Editing a minibinder against an EthD domain-containing protein

The starting design is a helical minibinder of 76 residues that sits mainly against one helix of its target, an EthD domain-containing protein from Aestuariivirga sp.

Target sequence: MGNDVEESALVKVFWLLKRAEGLSPEAFADWWLNRHAPYIASRQGRHLAYYSVNLRTGDDAALPAGTGIQSDWDGIAEEIFHSEADARAALSLPSAPEGRADVLAHVSRFERIIVSEHVIIGTGLGTQL

Starting binder: SYFPYLMDFIHSSKESLELFNKASNTKDPEEKQRLIQELKRLQAKFLKEKGVSAEQQEAEEALLERVFKMQDKFFI

Predicted structure:
């Protein structure tokens, strides 16, 4: 398309993951970075403007004293789809059940949060494409 | 140190992958259950060939069941 012939709103999604019982943090990270994320990228990449995996570091990586809040999530994936249609297409791919099974095999708890991104400082993720 | 075999099973053969995808995408509940039962039969053969412990076999069977139970929770 040339200029803005059609309006397209990015769809940003967070996935919070906790590793399955019996998996070490190292095995979980290896699975996520080296198996799951490349698989998702290969299947869904055309629909994604941005995709990152964010692994929880040790507690000493937290902000200096005073946070007080503890979480046991092991990491957060960020996905930005080009549009709602792209998000629906990605979730409806014939391979989507495999991706979900892969998550369920390695994750004991997950949550999906669809957000409205409001950039206060910097450039919004996914708009640089 | 436990590591699940489910994805290795699904990708172990063309038959396993196709059956998994067909069972996952079938809307008719009776046909879906028939396909899941056939998939469980293939999984049992795969796990036997791997020589996994009885405890791991039970865990893998429960995992497959959980996958199908949770599929409806991933969609609206």
């Amino acid at each position: 398309m040339g200029n803005d012939v059609e309006e397209s709103a990015l769809v940003k999604v967070f996935w919070l993951l906790k590793r399955a019982e019996g998996l070490s943090p190292e095995a979980f990270a290896d699975w996520w970075l080296n198996r799951h994320a490349p698989y998702i990228a290969s299947r869904q990449g055309r629909h994604l403007a941005y995709y990152s995996v964010n692994l929880r570091t040790g507690d000493d990586a937290a902000l200096p004293a005073g946070t007080g809040i503890q979480s046991d999530w092991d990491g957060i994936a960020e996905e930005i789809f080009h549009s709602e249609a792209d998000a629906r297409a990605a979730l409806s791919l014939p391979s989507a059940p495999e991706g979900r099974a892969d998550v369920l095999a390695h994750v004991s708890r997950f949550e999906r949060i669809i957000v409205s991104e409001h950039v206060i400082i910097g450039t919004g993720l996914g708009t640089q494409l | 140190s436990y590591f699940p075999y489910l994805m290795d099973f699904i990708h172990s053969s063309k038959e396993s992958l196709e059956l998994f995808n067909k069972a996952s995408n079938t809307k008719d509940p009776e046909e879906k259950q028939r396909l899941i039962q056939e998939l469980k039969r293939l999984q049992a053969k795969f796990l036997k060939e791997k020589g996994v412990s009885a405890e791991q076999q039970e865990a893998e069977e429960a995992l497959l069941e959980r996958v199908f139970k949770m599929q409806d929770k991933f969609f609206i």

The binder's first, second and fourth helices gather around the target's P97, E98, A101, L104 and A105. At one end, the binder's opening loop meets target L23 and H106. At the other, binder F74 rests against target W15, R100 and F110.

All structures and binding outcomes here are computed, not measured. Each mutant is made from and compared with the baseline, the best design so far, and its edits are kept only if it improves on it.

Following M7Y, how does binding compare with the baseline?

Prediction: It binds far worse. Binder M7, in the first helix, nestles against target E98, A101 and D102, whereas the mutant cannot be placed reliably. A rigid aromatic ring may not fit where flexible methionine does.

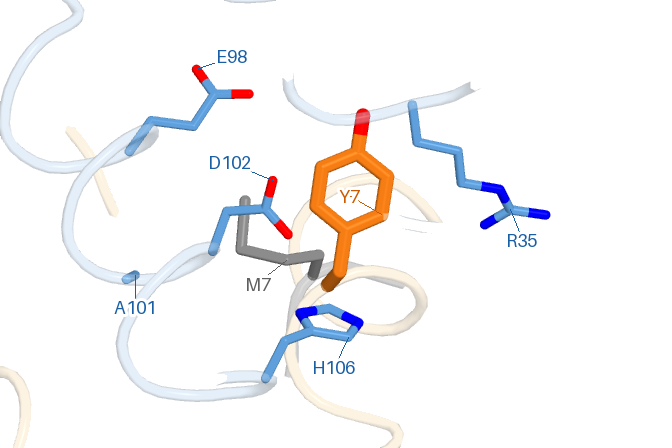
M7Y near target E98, A101 and D102, with the old side chain gray, the new one orange and target residues blue. In every panel, a dashed line is a polar contact in that particular model; the text follows the consensus of the predictions, so the two can differ.

Imagine a binder that differs from the baseline only by S1D/F3E. How would its affinity compare?

Prediction: Higher affinity, so both edits are kept. In the binder's opening loop, S1 has no steady partner, while D1 hydrogen-bonds to target S24. Binder F3 leans on target L23 and H106; E3 instead forms a salt bridge with target R35 and a hydrogen bond to H106. This patch seems to suit acidic groups, though neither edit is tested alone.

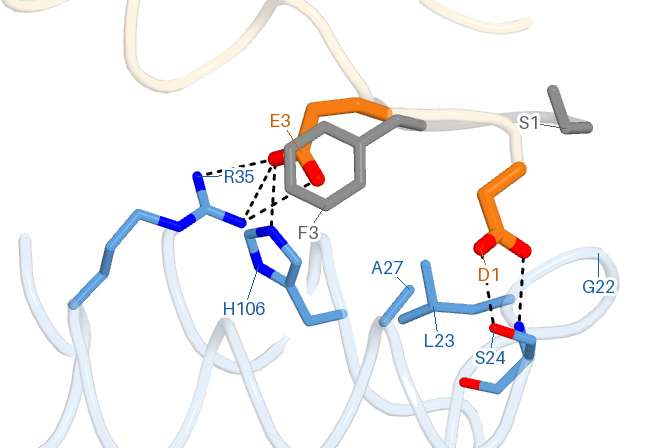
S1D/F3E near target S24, R35 and H106.

Is the binder worse than the baseline after R66E/F75R?

Prediction: Yes, far worse. Binder R66 donates a hydrogen bond to the backbone of target L104, and binder F75 lies against target L91 and R100. The mutant has no dependable placement. Glutamate cannot donate that bond, and arginine may repel target R100, so either edit could be responsible.

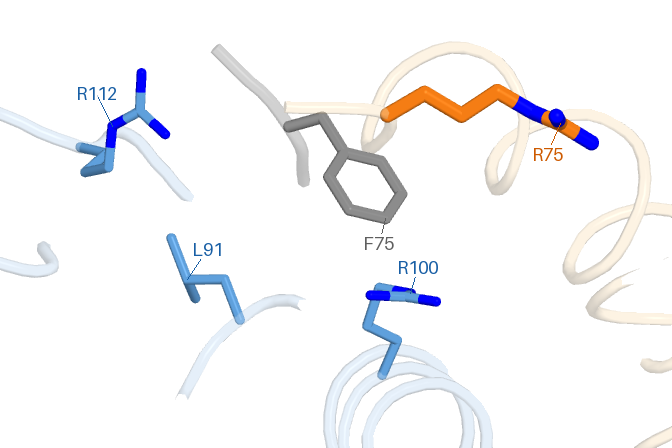
F75R, laid onto the earlier pose, near target L91, R100 and R112.

Would V67N strengthen the binder's grip?

Prediction: No, binding stays roughly where it was. In the fourth helix, binder V67 touches target A101 and L104, while N67 keeps only A101. Binder D1 also loses some contact with target S24. A small polar side chain appears tolerable at 67.

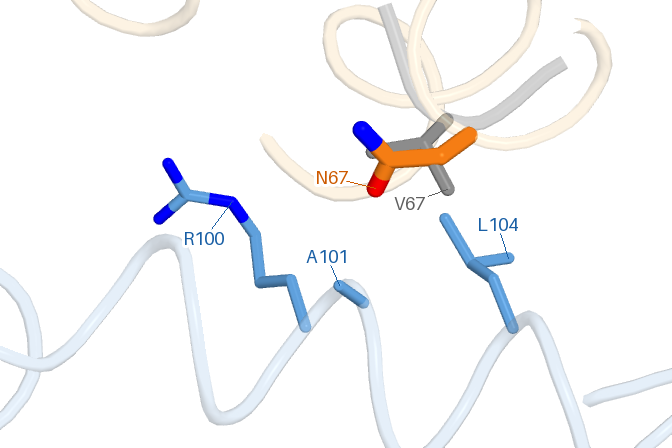
V67N near target A101 and L104.

Does L63A/F75L leave affinity intact?

Prediction: No, affinity drops steeply. Shortening binder L63 removes its contact with target A105, and binder L75 keeps target R100 but loses L91. Binder M7 also slips off target A101. Thinner hydrophobic packing is a likely cause, with each edit's share unknown.

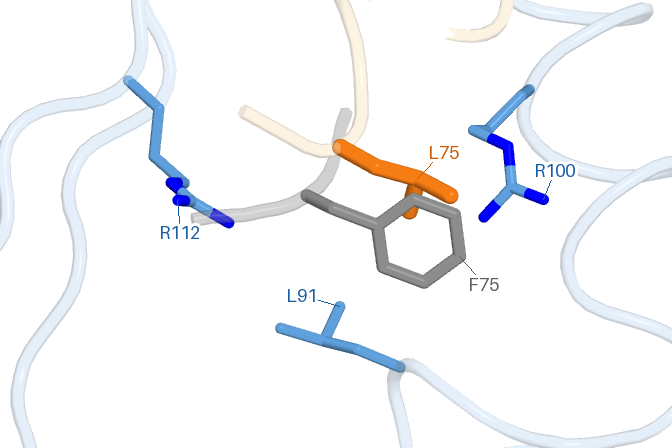
F75L near target L91 and R100.

Following L17A/F74R, how does the binder compare with the baseline?

Prediction: It binds worse. Binder A17 cannot reach target E98 as L17 does. Binder F74 lies among target W15, R100, V103, L104 and F110, whereas R74 touches only the like-charged R100. Lost packing and repulsion may both contribute.

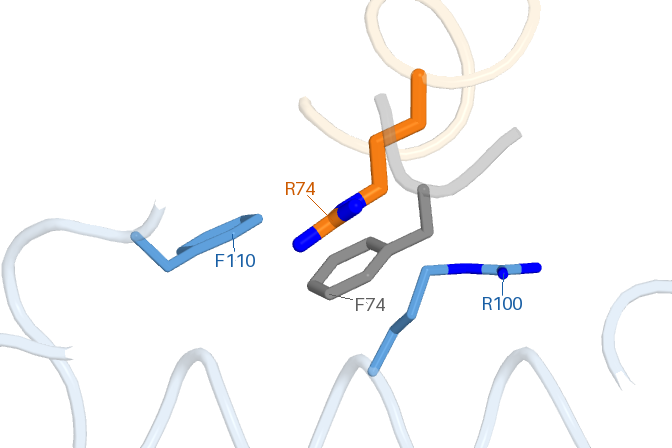
F74R near target R100 and F110, with the old binder laid onto the new pose.

Suppose the only edit is I10M. How would affinity compare?

Prediction: Lower affinity than the baseline. Binder I10 just grazes target A101, while M10 settles against target E98. The contacts do not explain the loss.

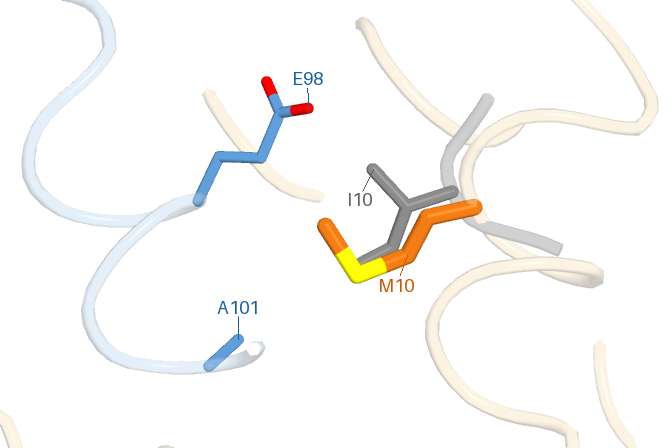
I10M near target E98 and A101.

Does N21L make a worse binder than the baseline?

Prediction: No, it binds better, and N21L is carried forward. In the binder's second helix, both side chains only brush target P94, P97 and E98. Elsewhere, binder N25 gains a hydrogen bond to the backbone of target P94, and binder E3 gains packing against target H106. The benefit may be indirect, since leucine favors a helix more than asparagine does.

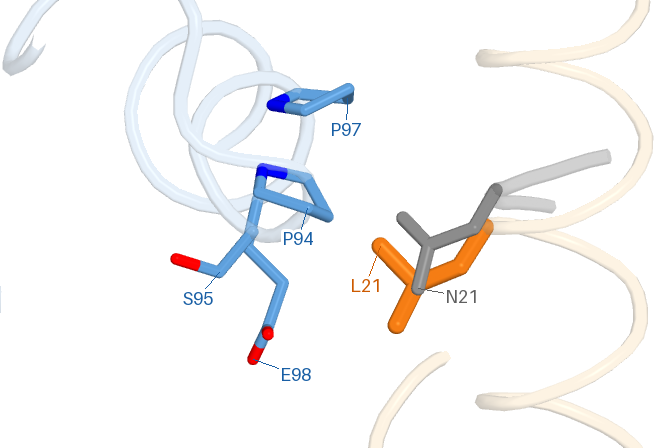
N21L near target P94, S95, P97 and E98.

Would M7L tighten the hold on the target?

Prediction: No, binding is about the same. Binder L7 keeps methionine's contact with target D102 but not with A101. Unlike tyrosine, another aliphatic side chain seems to fit.

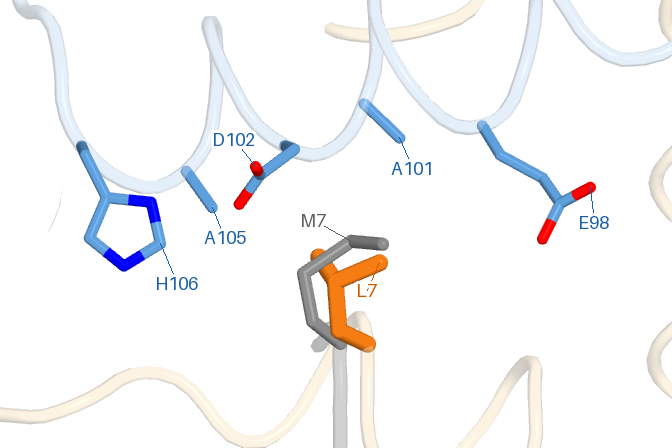
M7L near target A101 and D102.

Is affinity intact after Y2L/M7E?

Prediction: No, it falls sharply. In the baseline, binder Y2 shares a backbone hydrogen bond with target G22, and binder M7 touches target A101 and D102. The mutant finds no reliable position. Glutamate beside the target's acidic E98 and D102 is a plausible cause, but Y2L may also matter.

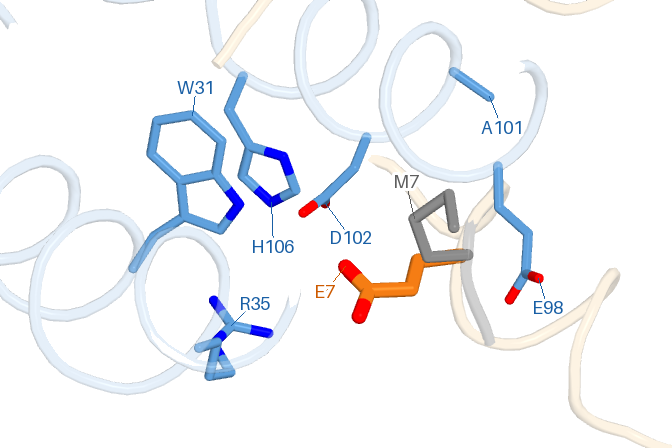
M7E, laid onto the earlier pose, near target E98, A101 and D102.

Following L6M/V67L, how does binding compare?

Prediction: It is worse than the baseline. Binder M6 keeps target A105 and adds A101, while binder L67 touches target A101 and L104 as valine does. The contacts offer no clear reason, though crowding is possible.

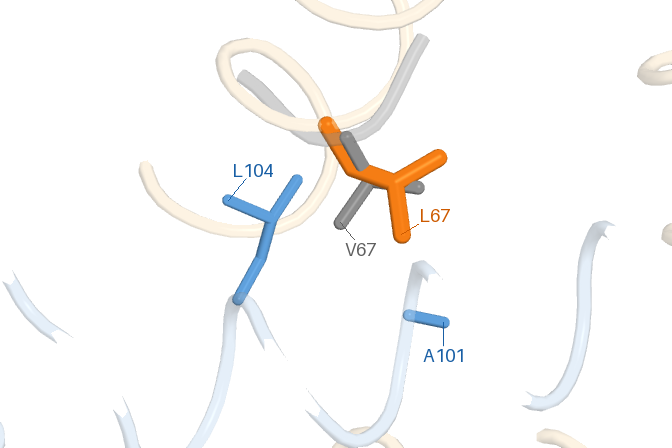
V67L near target A101 and L104.

Imagine the baseline with only P4F changed. What becomes of its affinity?

Prediction: It is roughly unchanged. Proline and phenylalanine at this binder loop position both rest on target A105, so the larger ring apparently adds little.

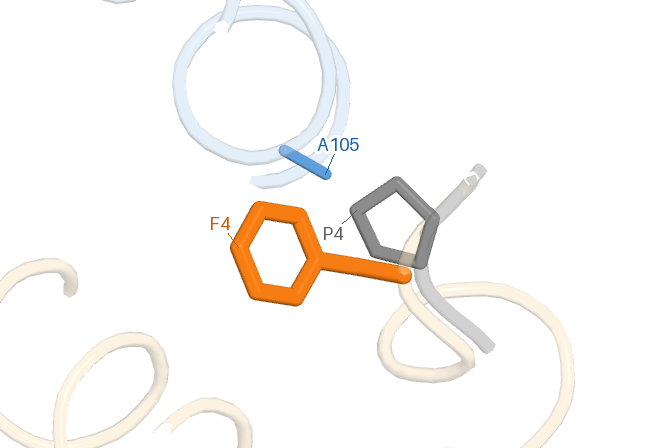
P4F near target A105.

Is the binder worse after E3L/N25E?

Prediction: Yes, much worse. Binder L3 gives up glutamate's bonds to target R35 and H106 and only skims target L23 and A27. Binder E25 loses asparagine's hydrogen bond to the backbone of target P94. A new salt bridge from binder D8 to target R35 apparently cannot make up for these losses.

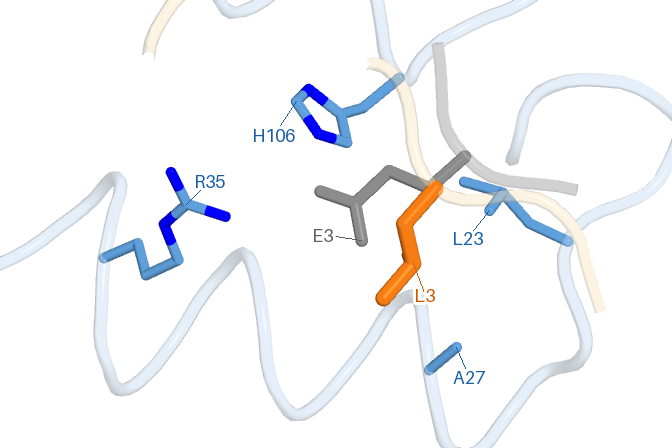
E3L near target L23, A27, R35 and H106.

Would M7H strengthen the grip?

Prediction: No, it weakens it greatly. Binder H7 loses target A101 and D102 and finds no steady partner, and binder F20 also leaves A101. As with tyrosine, a ring seems a poor substitute for an aliphatic chain.

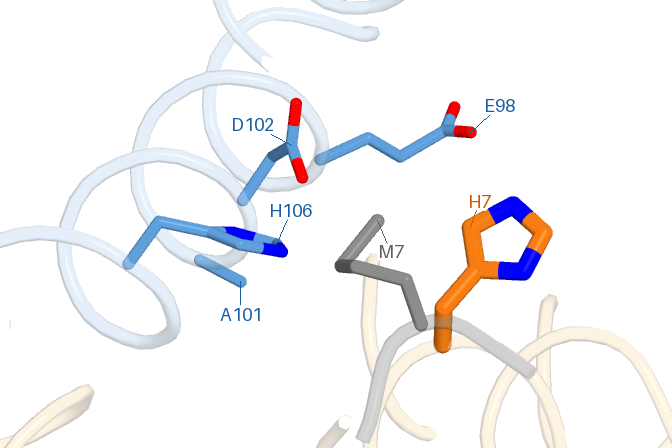
M7H near target E98, A101 and D102.

Does S24L in the binder leave affinity intact?

Prediction: No, there is a large drop. Serine and leucine both touch target P97 from the binder's second helix, but in the mutant binder F20 loses its own contact with P97. The extra bulk may wedge the surfaces apart.

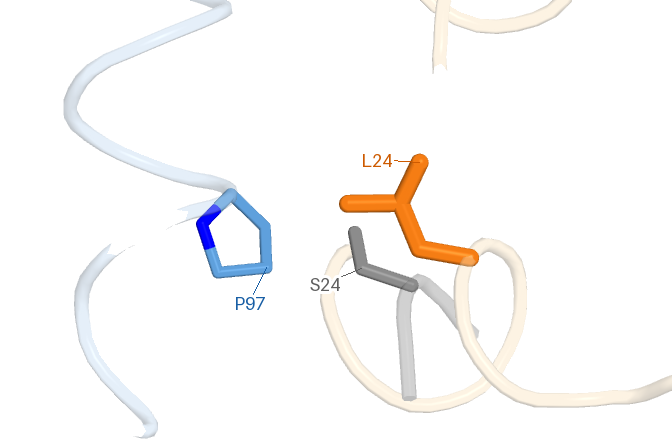
Binder S24L near target P97.

Following H11Y/K73R, how does the binder compare with the baseline?

Prediction: It binds better, and both edits are kept. Binder Y11 retains histidine's hydrogen bond to target E98 and adds packing against it. Binder K73 has no steady contact, whereas R73 lies along target F110 and hydrogen-bonds to its backbone. Binder L21 also gains contact with target E98. Longer reach may help at either site, but the edits cannot be credited separately.

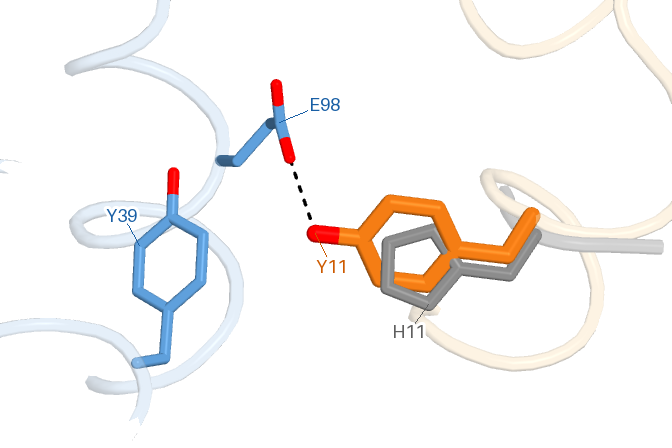
H11Y near target Y39 and E98.

Picture a mutant differing only by F20P/L21Y. How would its affinity compare?

Prediction: Far lower than the baseline. Binder F20 covers target P97 and A101, and binder L21 meets target P97 and E98. No trustworthy arrangement emerges for the mutant. Proline removes the aromatic surface and may disrupt the second helix, while tyrosine could add crowding.

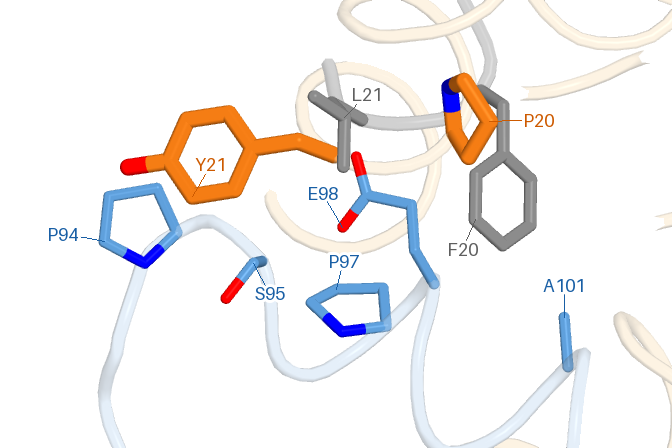
F20P/L21Y near target P97, E98 and A101.

Is the binder worse than the baseline after S24N/F75W?

Prediction: Yes, by a wide margin. Binder residue 24 still touches target P97. Binder W75 trades a backbone hydrogen bond to target R112 for packing against target R100, V103, L104 and F110. Meanwhile, binder F74 loses target L104, and binder I76 loses target L91 and I114. Tryptophan may displace its neighbors, though added bulk at 24 could also hurt.

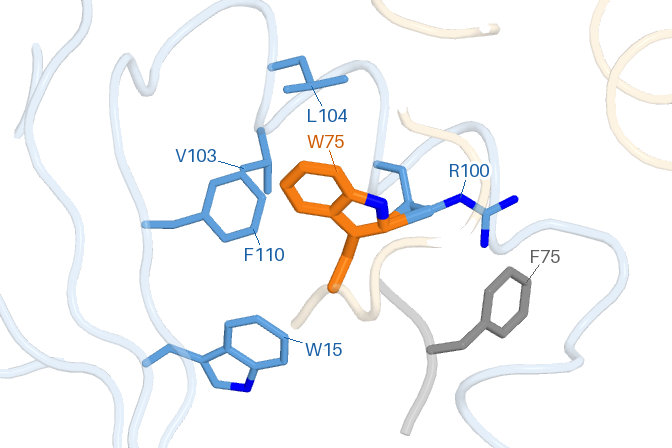
F75W near target R100, V103, L104 and F110, with the old binder laid onto the new pose.

The best design overall carries S1D/F3E/H11Y/N21L/K73R. It is predicted to bind far better than the start, with a confidently modelled interface.

Final binder: DYEPYLMDFIYSSKESLELFLKASNTKDPEEKQRLIQELKRLQAKFLKEKGVSAEQQEAEEALLERVFKMQDRFFI

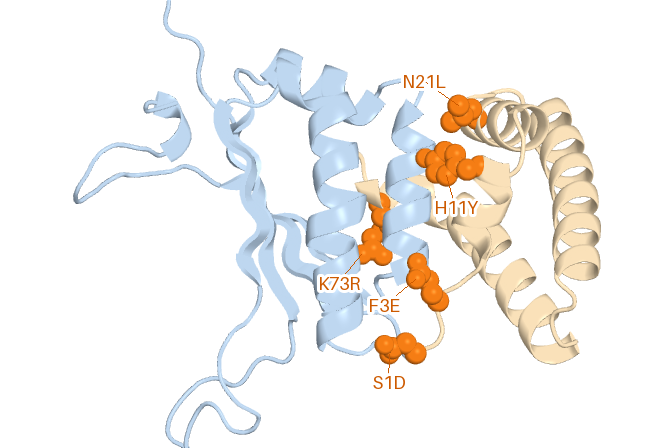
The final complex, with the target pale blue, the binder pale orange and side chains that differ from the start as orange spheres.

What does this target want from a binder? The predictions favor a close, largely hydrophobic fit around the target helix from P97 to A105. On the binder, that means methionine or leucine at 7, isoleucine over methionine at 10, leucine at 21 and a small serine at 24. Binder L17, F20 and L63 add to this surface, while F74 fills the patch around target W15 and F110. These four and F75 look worth keeping, although the evidence comes only from paired edits.

Around that core, the predictions favor matched polar groups: acidic binder residues at 1 and 3 facing target S24, R35 and H106, tyrosine at 11 facing target E98, and arginine at 73 reaching the backbone of target F110. They disfavor rings at binder position 7 and bulk at 24. Less certainly, they also argue against proline in the binder's second helix and against placing like charges beside the target's E98, D102 or R100.